# Tuning an antibody against a Blautia response regulator

The target is a LytR/AlgR family response regulator from the bacterium Blautia, or possibly one domain of it.

Target sequence: MDITYVENIGRNVRYNLQSGRKIEAGRRNGTFEEVVAPLADEKEFVQTHKSFFVNLKYIKSIRENHVLLDNGTEIPVAKRRKTELQNKYMAYTFGDEII

The site combines a helical stretch from Thr83 to Ile98 with a short strand, Lys60 to Ile62, and neighboring residues such as Asp70. The binder is an antibody Fv.

Starting design: VH: EVQLVESGGGLVQPDGSLRLSCAVSGYSVDDPHIGNWIRQTPGKGLEWVASVFVGGPPRYNPSVKGRITISRDGSKNTFYLQMNSLRAEDTAVYYCAKDILLDVFFVPGVWGQGTLVTVSS VL: DIQLTQSPSSLSASVGDRVTITCRASKSVIKYKYNYLNWYQQKPGRAPKLLIYAASRLQSGVPSRFSGSGSGTDFTLTISSLQPEDFATYYCQQRRSFPLTFGQGTKVEIK

Co-folded model of the target and the binder:
């Protein structure tokens, strides 16, 4: 399962796959953060916005206010989340092998 | 406009110590970035020395590990290279360089003009 | 560690010539689908200037006569029509992994 990003739409959650297929998970139980928490434990994912959770693997460009994905989709990045995004991308790129 | 200015170079005796400074303008050393020291000699060409990260541990070239410490100071908007136990092979022009983010690549893209360190014998 | 070997060490060419410089890595510089290989130009008494990143992507403000190609371990910098201001030394550089490493340099002289 190759998820590119997860989107919160009202109380529904949409999983966007690398193939272009979209999986609608229906009405969520709990908050968006709680629903995506199993993915948040993986080093490849970051929350860019309260409504968006993005797989770092599919980011083509990190821009001032959004990320551009390989398929051309633009995902917003909240100002307060920009530092976390860049730090996670640095760790993903360079590997945080030793503390 | 981002600018980096190195200082603190000069003549030093073997086994001496020296601290190089890289004063940064147009960007905060506390913002996400990678600060680098890279040195150049005619014999070894360009050689990476150390990098400092916001939010991660610094990295060092194994050839200088144990003798060199890289650090940053947000109040002075400066990052530093502390060099101890200096040897003749440490003679070089030392550049500081800041990574820029191009697409998804962190690349040393803004460089100072360098400061010469000479370790006399 | 990933070592980079450039060739030639130096060359002389005339204005208008096509110039090709190669860079060979001791190990692949690919990580996650990208080539972490950059090219720099350095003129005497000045710091290196970034020309090409990610093997083939042209940095802003760099003339289009410069191009990069290759993947994995073998890379080429090409100057399609050499100009007098291109007299410089050229370096490849990788950061697929630490330590960062540079090629030995290729000095381009204009005849």

All structures and binding effects here are computed, not measured. Residues marked H: or L: belong to the antibody's heavy or light chain, numbered sequentially along each, and unmarked residues are the target's. Each mutant is built from and compared with the best design so far, the incumbent.

## 1. L:Lys31→Leu

This CDR-L1 substitution ranks far worse than the start. The lysine hydrogen-bonds to the backbone of Thr93, whereas the leucine mutant cannot be placed reliably on the target. A greasy side chain may be a poor match for this polar spot.

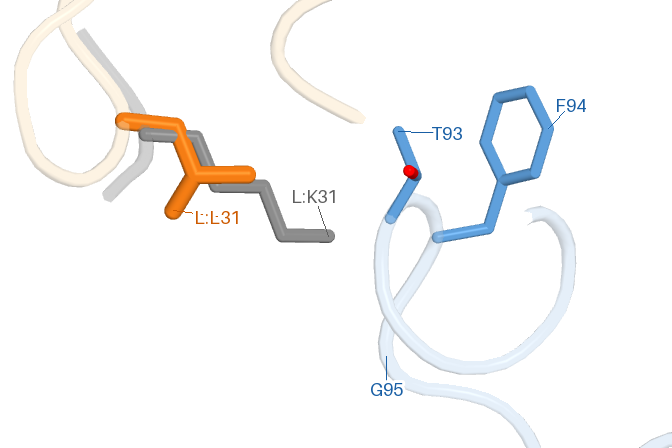
L:Lys31→Leu near Thr93, Phe94 and Gly95, with the old side chain gray, the new one orange and the target's residues blue. Here and below, any dashes link polar atoms that lie close in one sampled model; some don't hold up in repeat predictions, and the text doesn't count them.

## 2. L:Leu100→Trp

Predicted binding is greatly improved, and this mutant becomes the incumbent. The CDR-L3 leucine has no consistent target contact, but tryptophan packs against Phe94, which L:Arg95 stops touching. The larger ring system probably spans a gap that leucine cannot.

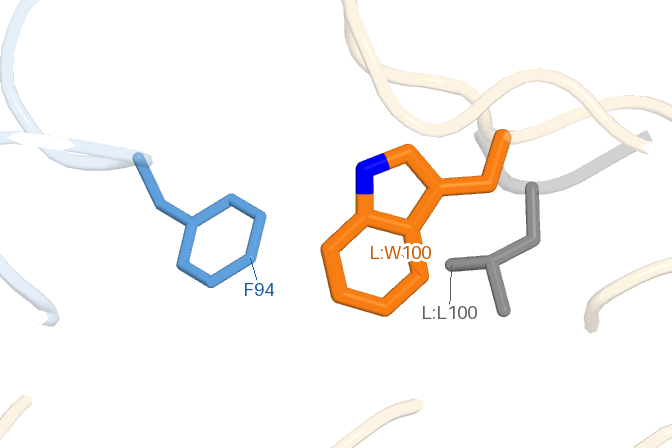
L:Leu100→Trp beside Phe94.

## 3. L:Tyr32→His

The predicted effect is positive, so the histidine is kept. Both rings rest against Tyr92 from CDR-L1, but only tyrosine hydrogen-bonds to its backbone at this stage. The contacts do not explain the gain.

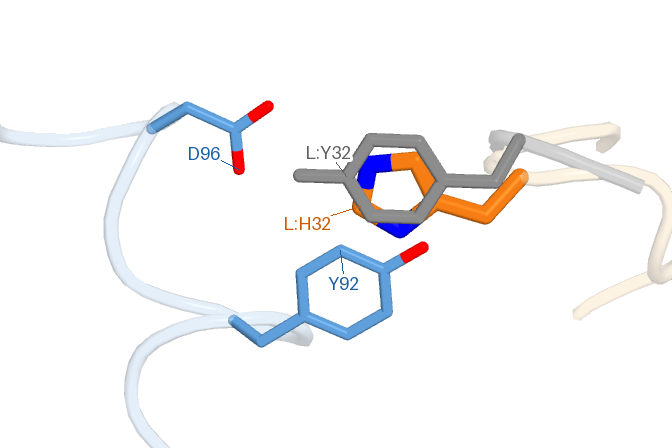
L:Tyr32→His with Tyr92 and Asp96.

## 4. H:Leu101→Thr, H:Phe106→Ala and L:Phe98→Tyr

This trio is computed to be strongly unfavorable. In the incumbent's CDR-H3, H:Leu101 lies against Ile62 and Gln86, and H:Phe106 covers Tyr89, Met90 and Phe94. In CDR-L3, L:Phe98 meets Phe94 and Glu97.

The mutant yields no trustworthy binding arrangement. Lost hydrophobic bulk is a plausible cause, though no single substitution can be blamed.

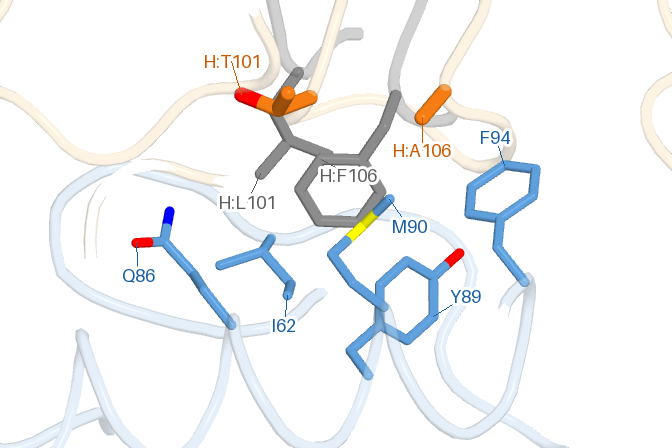
H:Phe106→Ala and H:Leu101→Thr among Ile62, Gln86, Tyr89, Met90 and Phe94.

## 5. H:Ile34→Leu, L:Lys31→Phe and L:Phe98→Met

Together, these reduce predicted binding. L:Phe31 lies against Tyr92 and Thr93, giving up the lysine's hydrogen bond and the salt bridge it makes to Asp96 in the incumbent. H:Leu34 only grazes Met90 and Phe94, and L:Met98 trades packing on Phe94 and Glu97 for faint contact with Glu97 and Ile98. H:Phe106 also loses Tyr89 and Phe94, suggesting a general loosening along the helix.

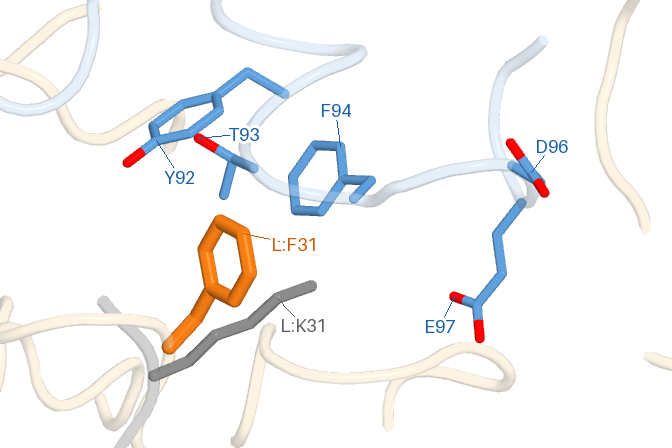
L:Lys31→Phe near Tyr92, Thr93 and Asp96.

## 6. H:Pro32→Ala

Predicted binding is essentially unchanged, and proline stays. It sits against Thr83 from CDR-H1, while alanine merely brushes Thr83, Gln86 and Asn87. That packing seems to contribute little.

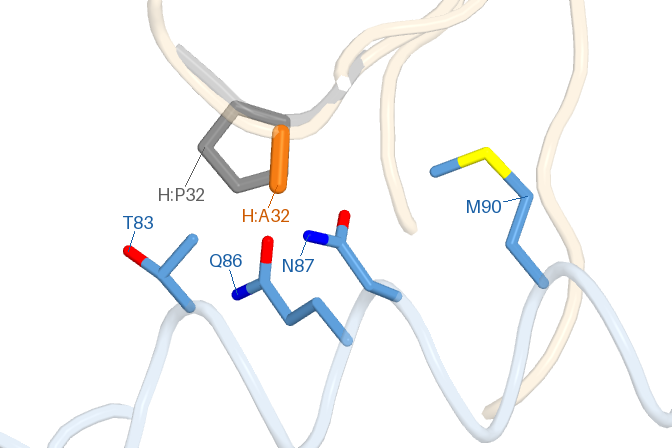
H:Pro32→Ala facing Thr83, Gln86 and Asn87.

## 7. H:Ile34→Leu

On its own, this CDR-H1 substitution ranks about the same and is not adopted. Either isomer packs against Met90 and Phe94, and H:Phe53 picks up a contact with Met90. The loss in mutant 5 therefore probably comes from its other substitutions or from the combination.

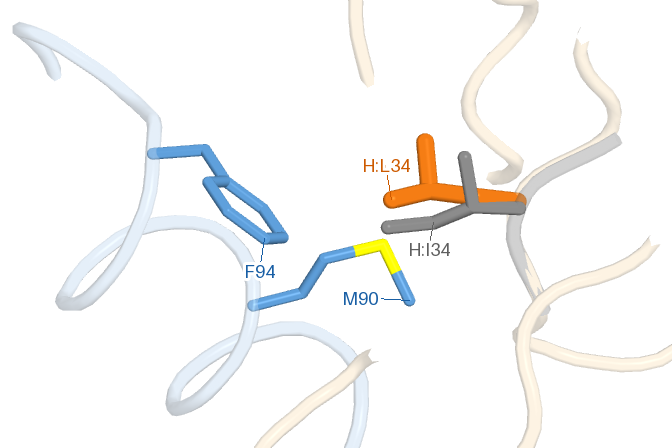
H:Ile34→Leu with Met90 and Phe94.

## 8. H:Val104→Gln, L:Lys33→Asn and L:Arg96→Ile

The predicted effect is strongly negative. In CDR-H3, H:Val104 nestles against Ile59, Lys60, Ser61 and Tyr89. Glutamine adds hydrogen bonds through its backbone to Lys60 and Tyr89 but loses the packing on Ile59 and Ser61.

In CDR-L1, the shorter, neutral L:Asn33 forfeits a salt bridge to Asp70 and a hydrogen bond to the Lys57 backbone. Neither L:Arg96 nor its replacement engages the target steadily. The lost packing and charge pairing could both contribute.

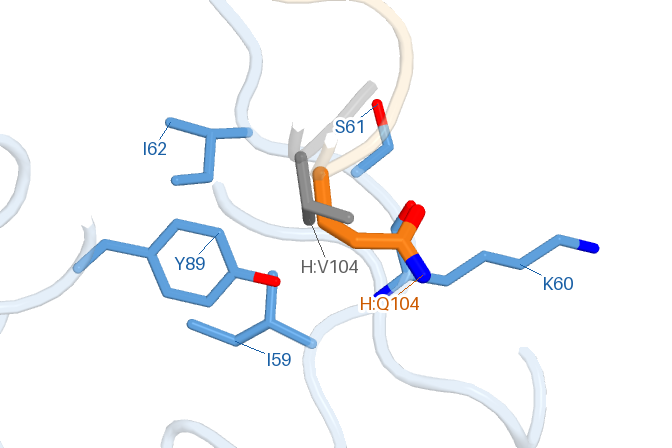
H:Val104→Gln alongside Ile59, Lys60, Ser61 and Tyr89.

## 9. H:Phe106→Arg

Predicted binding is sharply reduced. Phenylalanine lies on the hydrophobic patch of Tyr89, Met90 and Phe94, and with arginine no dependable complex emerges. Burying a charge there in place of an aromatic ring is likely costly.

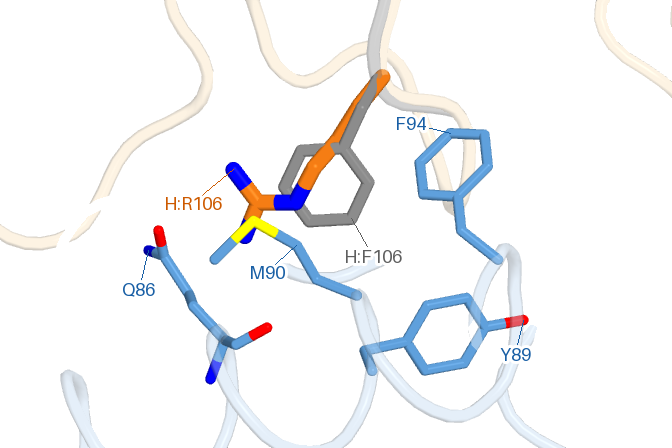
H:Phe106→Arg laid onto the earlier design's pose, near Tyr89, Met90 and Phe94.

## 10. L:Trp100→Asp

This mutant ranks worse. The small, charged aspartate loses the tryptophan's contact with Phe94, and a new contact between H:Arg59 and Ile99 apparently does not compensate. As in mutant 2, reaching Phe94 seems to be what matters.

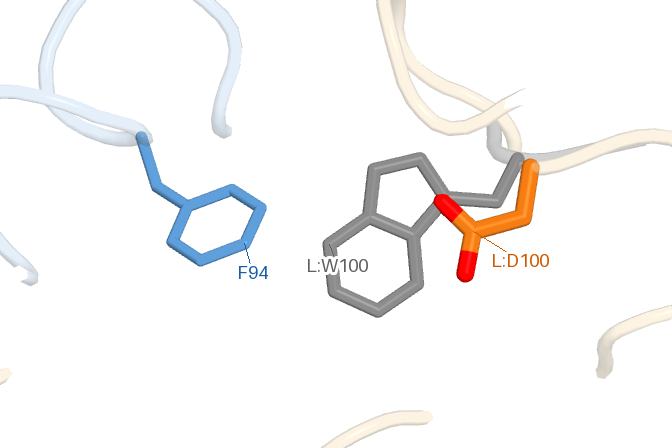
L:Trp100→Asp beside Phe94.

## 11. H:Val54→Pro, H:Arg59→Lys and L:Lys31→Asn

The combination is computed to be favorable, and all three enter the incumbent. In CDR-H2, H:Pro54 settles against Asn87 and Met90, which valine only skims. H:Lys59 forms a salt bridge with Glu97, where arginine has just a glancing contact with Ile98. L:Asn31 keeps the hydrogen bond to Thr93 but gives up the Asp96 salt bridge.

Elsewhere, H:Gly56 gains a backbone-to-backbone hydrogen bond with Ile98, L:His32 bonds to the Tyr92 backbone, and L:Arg95 returns to Phe94 as H:Phe53 leaves it. A closer-fitting CDR-H2 may explain the gain, but the substitutions' contributions cannot be separated.

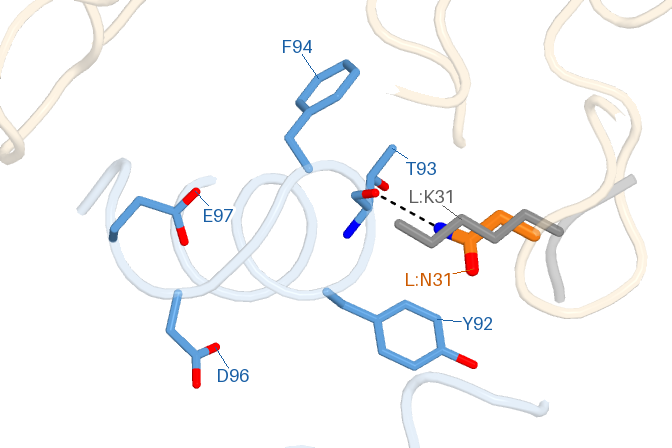
L:Lys31→Asn near Tyr92, Thr93 and Asp96.

## 12. H:Gly56→Ile

Isoleucine here ranks far worse. It packs against Ala91, Phe94 and Gly95, but the backbone bond to Ile98 disappears and the antibody shifts on the target. Contacts reshuffle: H:Pro32 moves from Thr83 to Asn87, H:Phe53 moves from Ile98 to Met90, and H:Pro54 loses Asn87. Glycine probably allows a close approach that a branched side chain blocks.

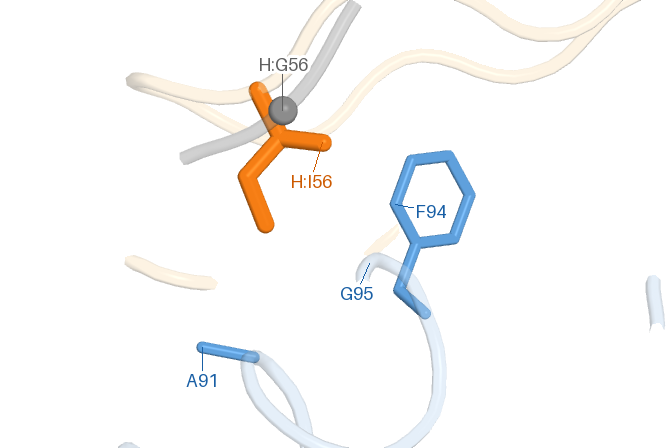
H:Gly56→Ile near Ala91, Phe94 and Gly95, with the old binder laid onto the new pose.

## 13. L:Asn31→Gly

The predicted effect is neutral, and asparagine remains. Glycine loses the hydrogen bond to Thr93 and makes no lasting contact, so that bond looks dispensable in this design. The trouble in mutant 1 may owe more to adding leucine than to removing the bond.

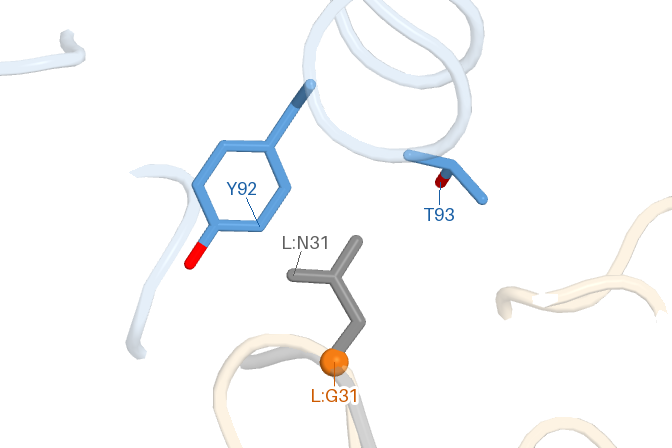
L:Asn31→Gly with Tyr92 and Thr93.

## 14. H:Ile34→Tyr, H:Leu101→Tyr and L:Tyr34→His

Predicted binding is greatly reduced. In the incumbent, H:Ile34 contacts Met90 and Phe94, H:Leu101 contacts Ile62 and Gln86, and L:Tyr34 hydrogen-bonds to the Ile59 backbone. The mutant's placement is too uncertain to read. The new tyrosines may crowd the interface, or the histidine may fall short of Ile59.

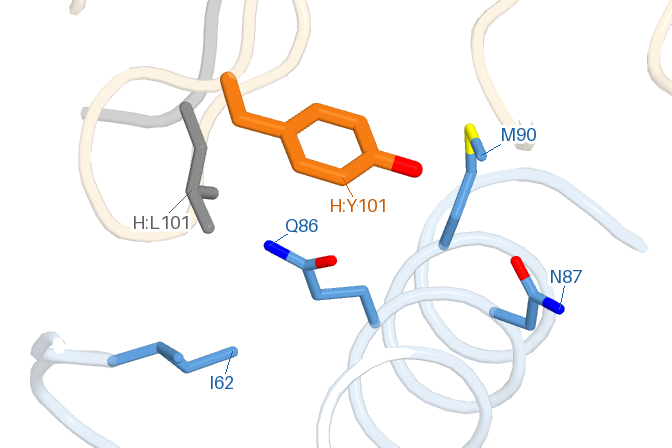
H:Leu101→Tyr among Ile62, Gln86, Asn87 and Met90.

## 15. H:Val104→Leu

This substitution is computed to be unfavorable. Leucine retains Ile59, Lys60 and Tyr89 as neighbors but loses Ser61, as glutamine does in mutant 8. Compact, beta-branched valine seems to fit the strand better than either longer side chain.

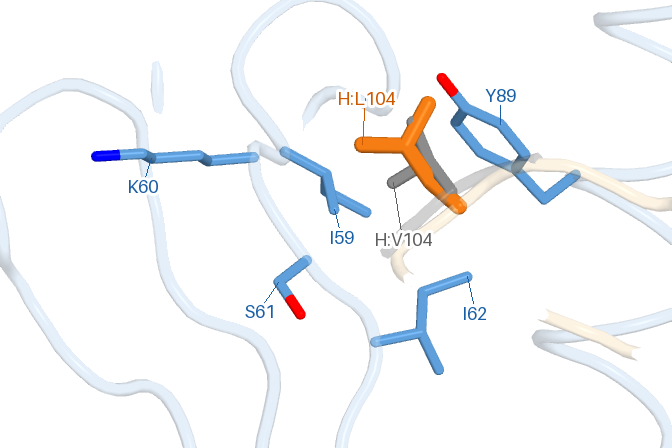
H:Val104→Leu alongside Ile59, Lys60, Ser61 and Tyr89.

## 16. H:His33→Ile

The mutant ranks about level with the incumbent, which stands. The CDR-H1 histidine scarcely reaches Met90, and isoleucine has no regular target contact. Although H:Pro54 loses Asn87, the substituted position appears peripheral.

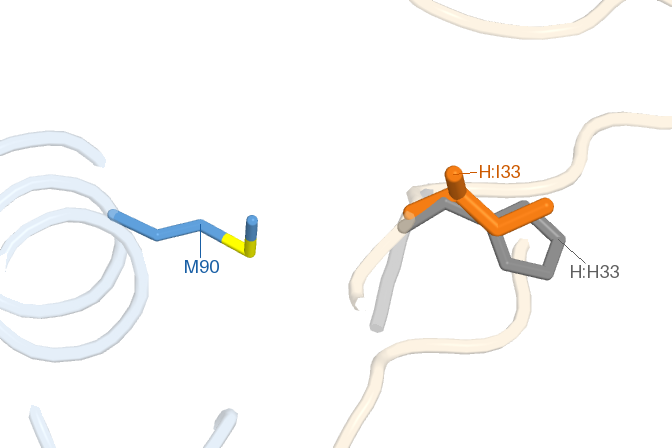
H:His33→Ile near Met90.

## What this target wants from a binder

The best design is mutant 11, which ranks far better than the start and has a confidently predicted interface. It carries L:Leu100→Trp, L:Tyr32→His, H:Val54→Pro, H:Arg59→Lys and L:Lys31→Asn.

Final design: VH: EVQLVESGGGLVQPDGSLRLSCAVSGYSVDDPHIGNWIRQTPGKGLEWVASVFPGGPPKYNPSVKGRITISRDGSKNTFYLQMNSLRAEDTAVYYCAKDILLDVFFVPGVWGQGTLVTVSS VL: DIQLTQSPSSLSASVGDRVTITCRASKSVINHKYNYLNWYQQKPGRAPKLLIYAASRLQSGVPSRFSGSGSGTDFTLTISSLQPEDFATYYCQQRRSFPWTFGQGTKVEIK

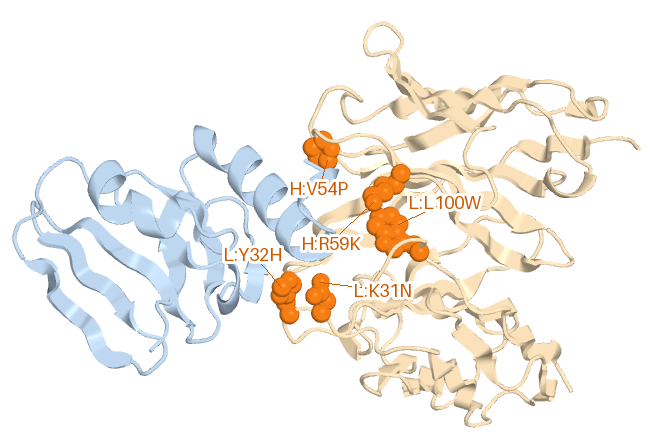
The final complex, with the target pale blue, the binder pale orange and side chains that differ from the start as orange spheres.

The predictions favor hydrophobic cover for Met90 and Phe94: aromatic rings at H:Phe106 and L:Trp100, supported by L:Phe98 and either isoleucine or leucine at H:34. Along the strand they favor compact H:Val104, next to H:Leu101 and the backbone bond from H:Asp103 to Ile62.

Around this core, the favored design makes polar contacts, with L:His32 on Tyr92, L:Tyr34 on the Ile59 backbone, L:Lys33 opposite Asp70 and H:Lys59 opposite Glu97. The last three, like the packing of H:Pro54, are tested only in combinations. H:32 and H:33 appear more tolerant.

The predictions argue against charges on the hydrophobic patch, longer side chains at H:104, bulk in place of H:Gly56, and large hydrophobic residues at L:31, where lysine, asparagine and glycine are all accommodated.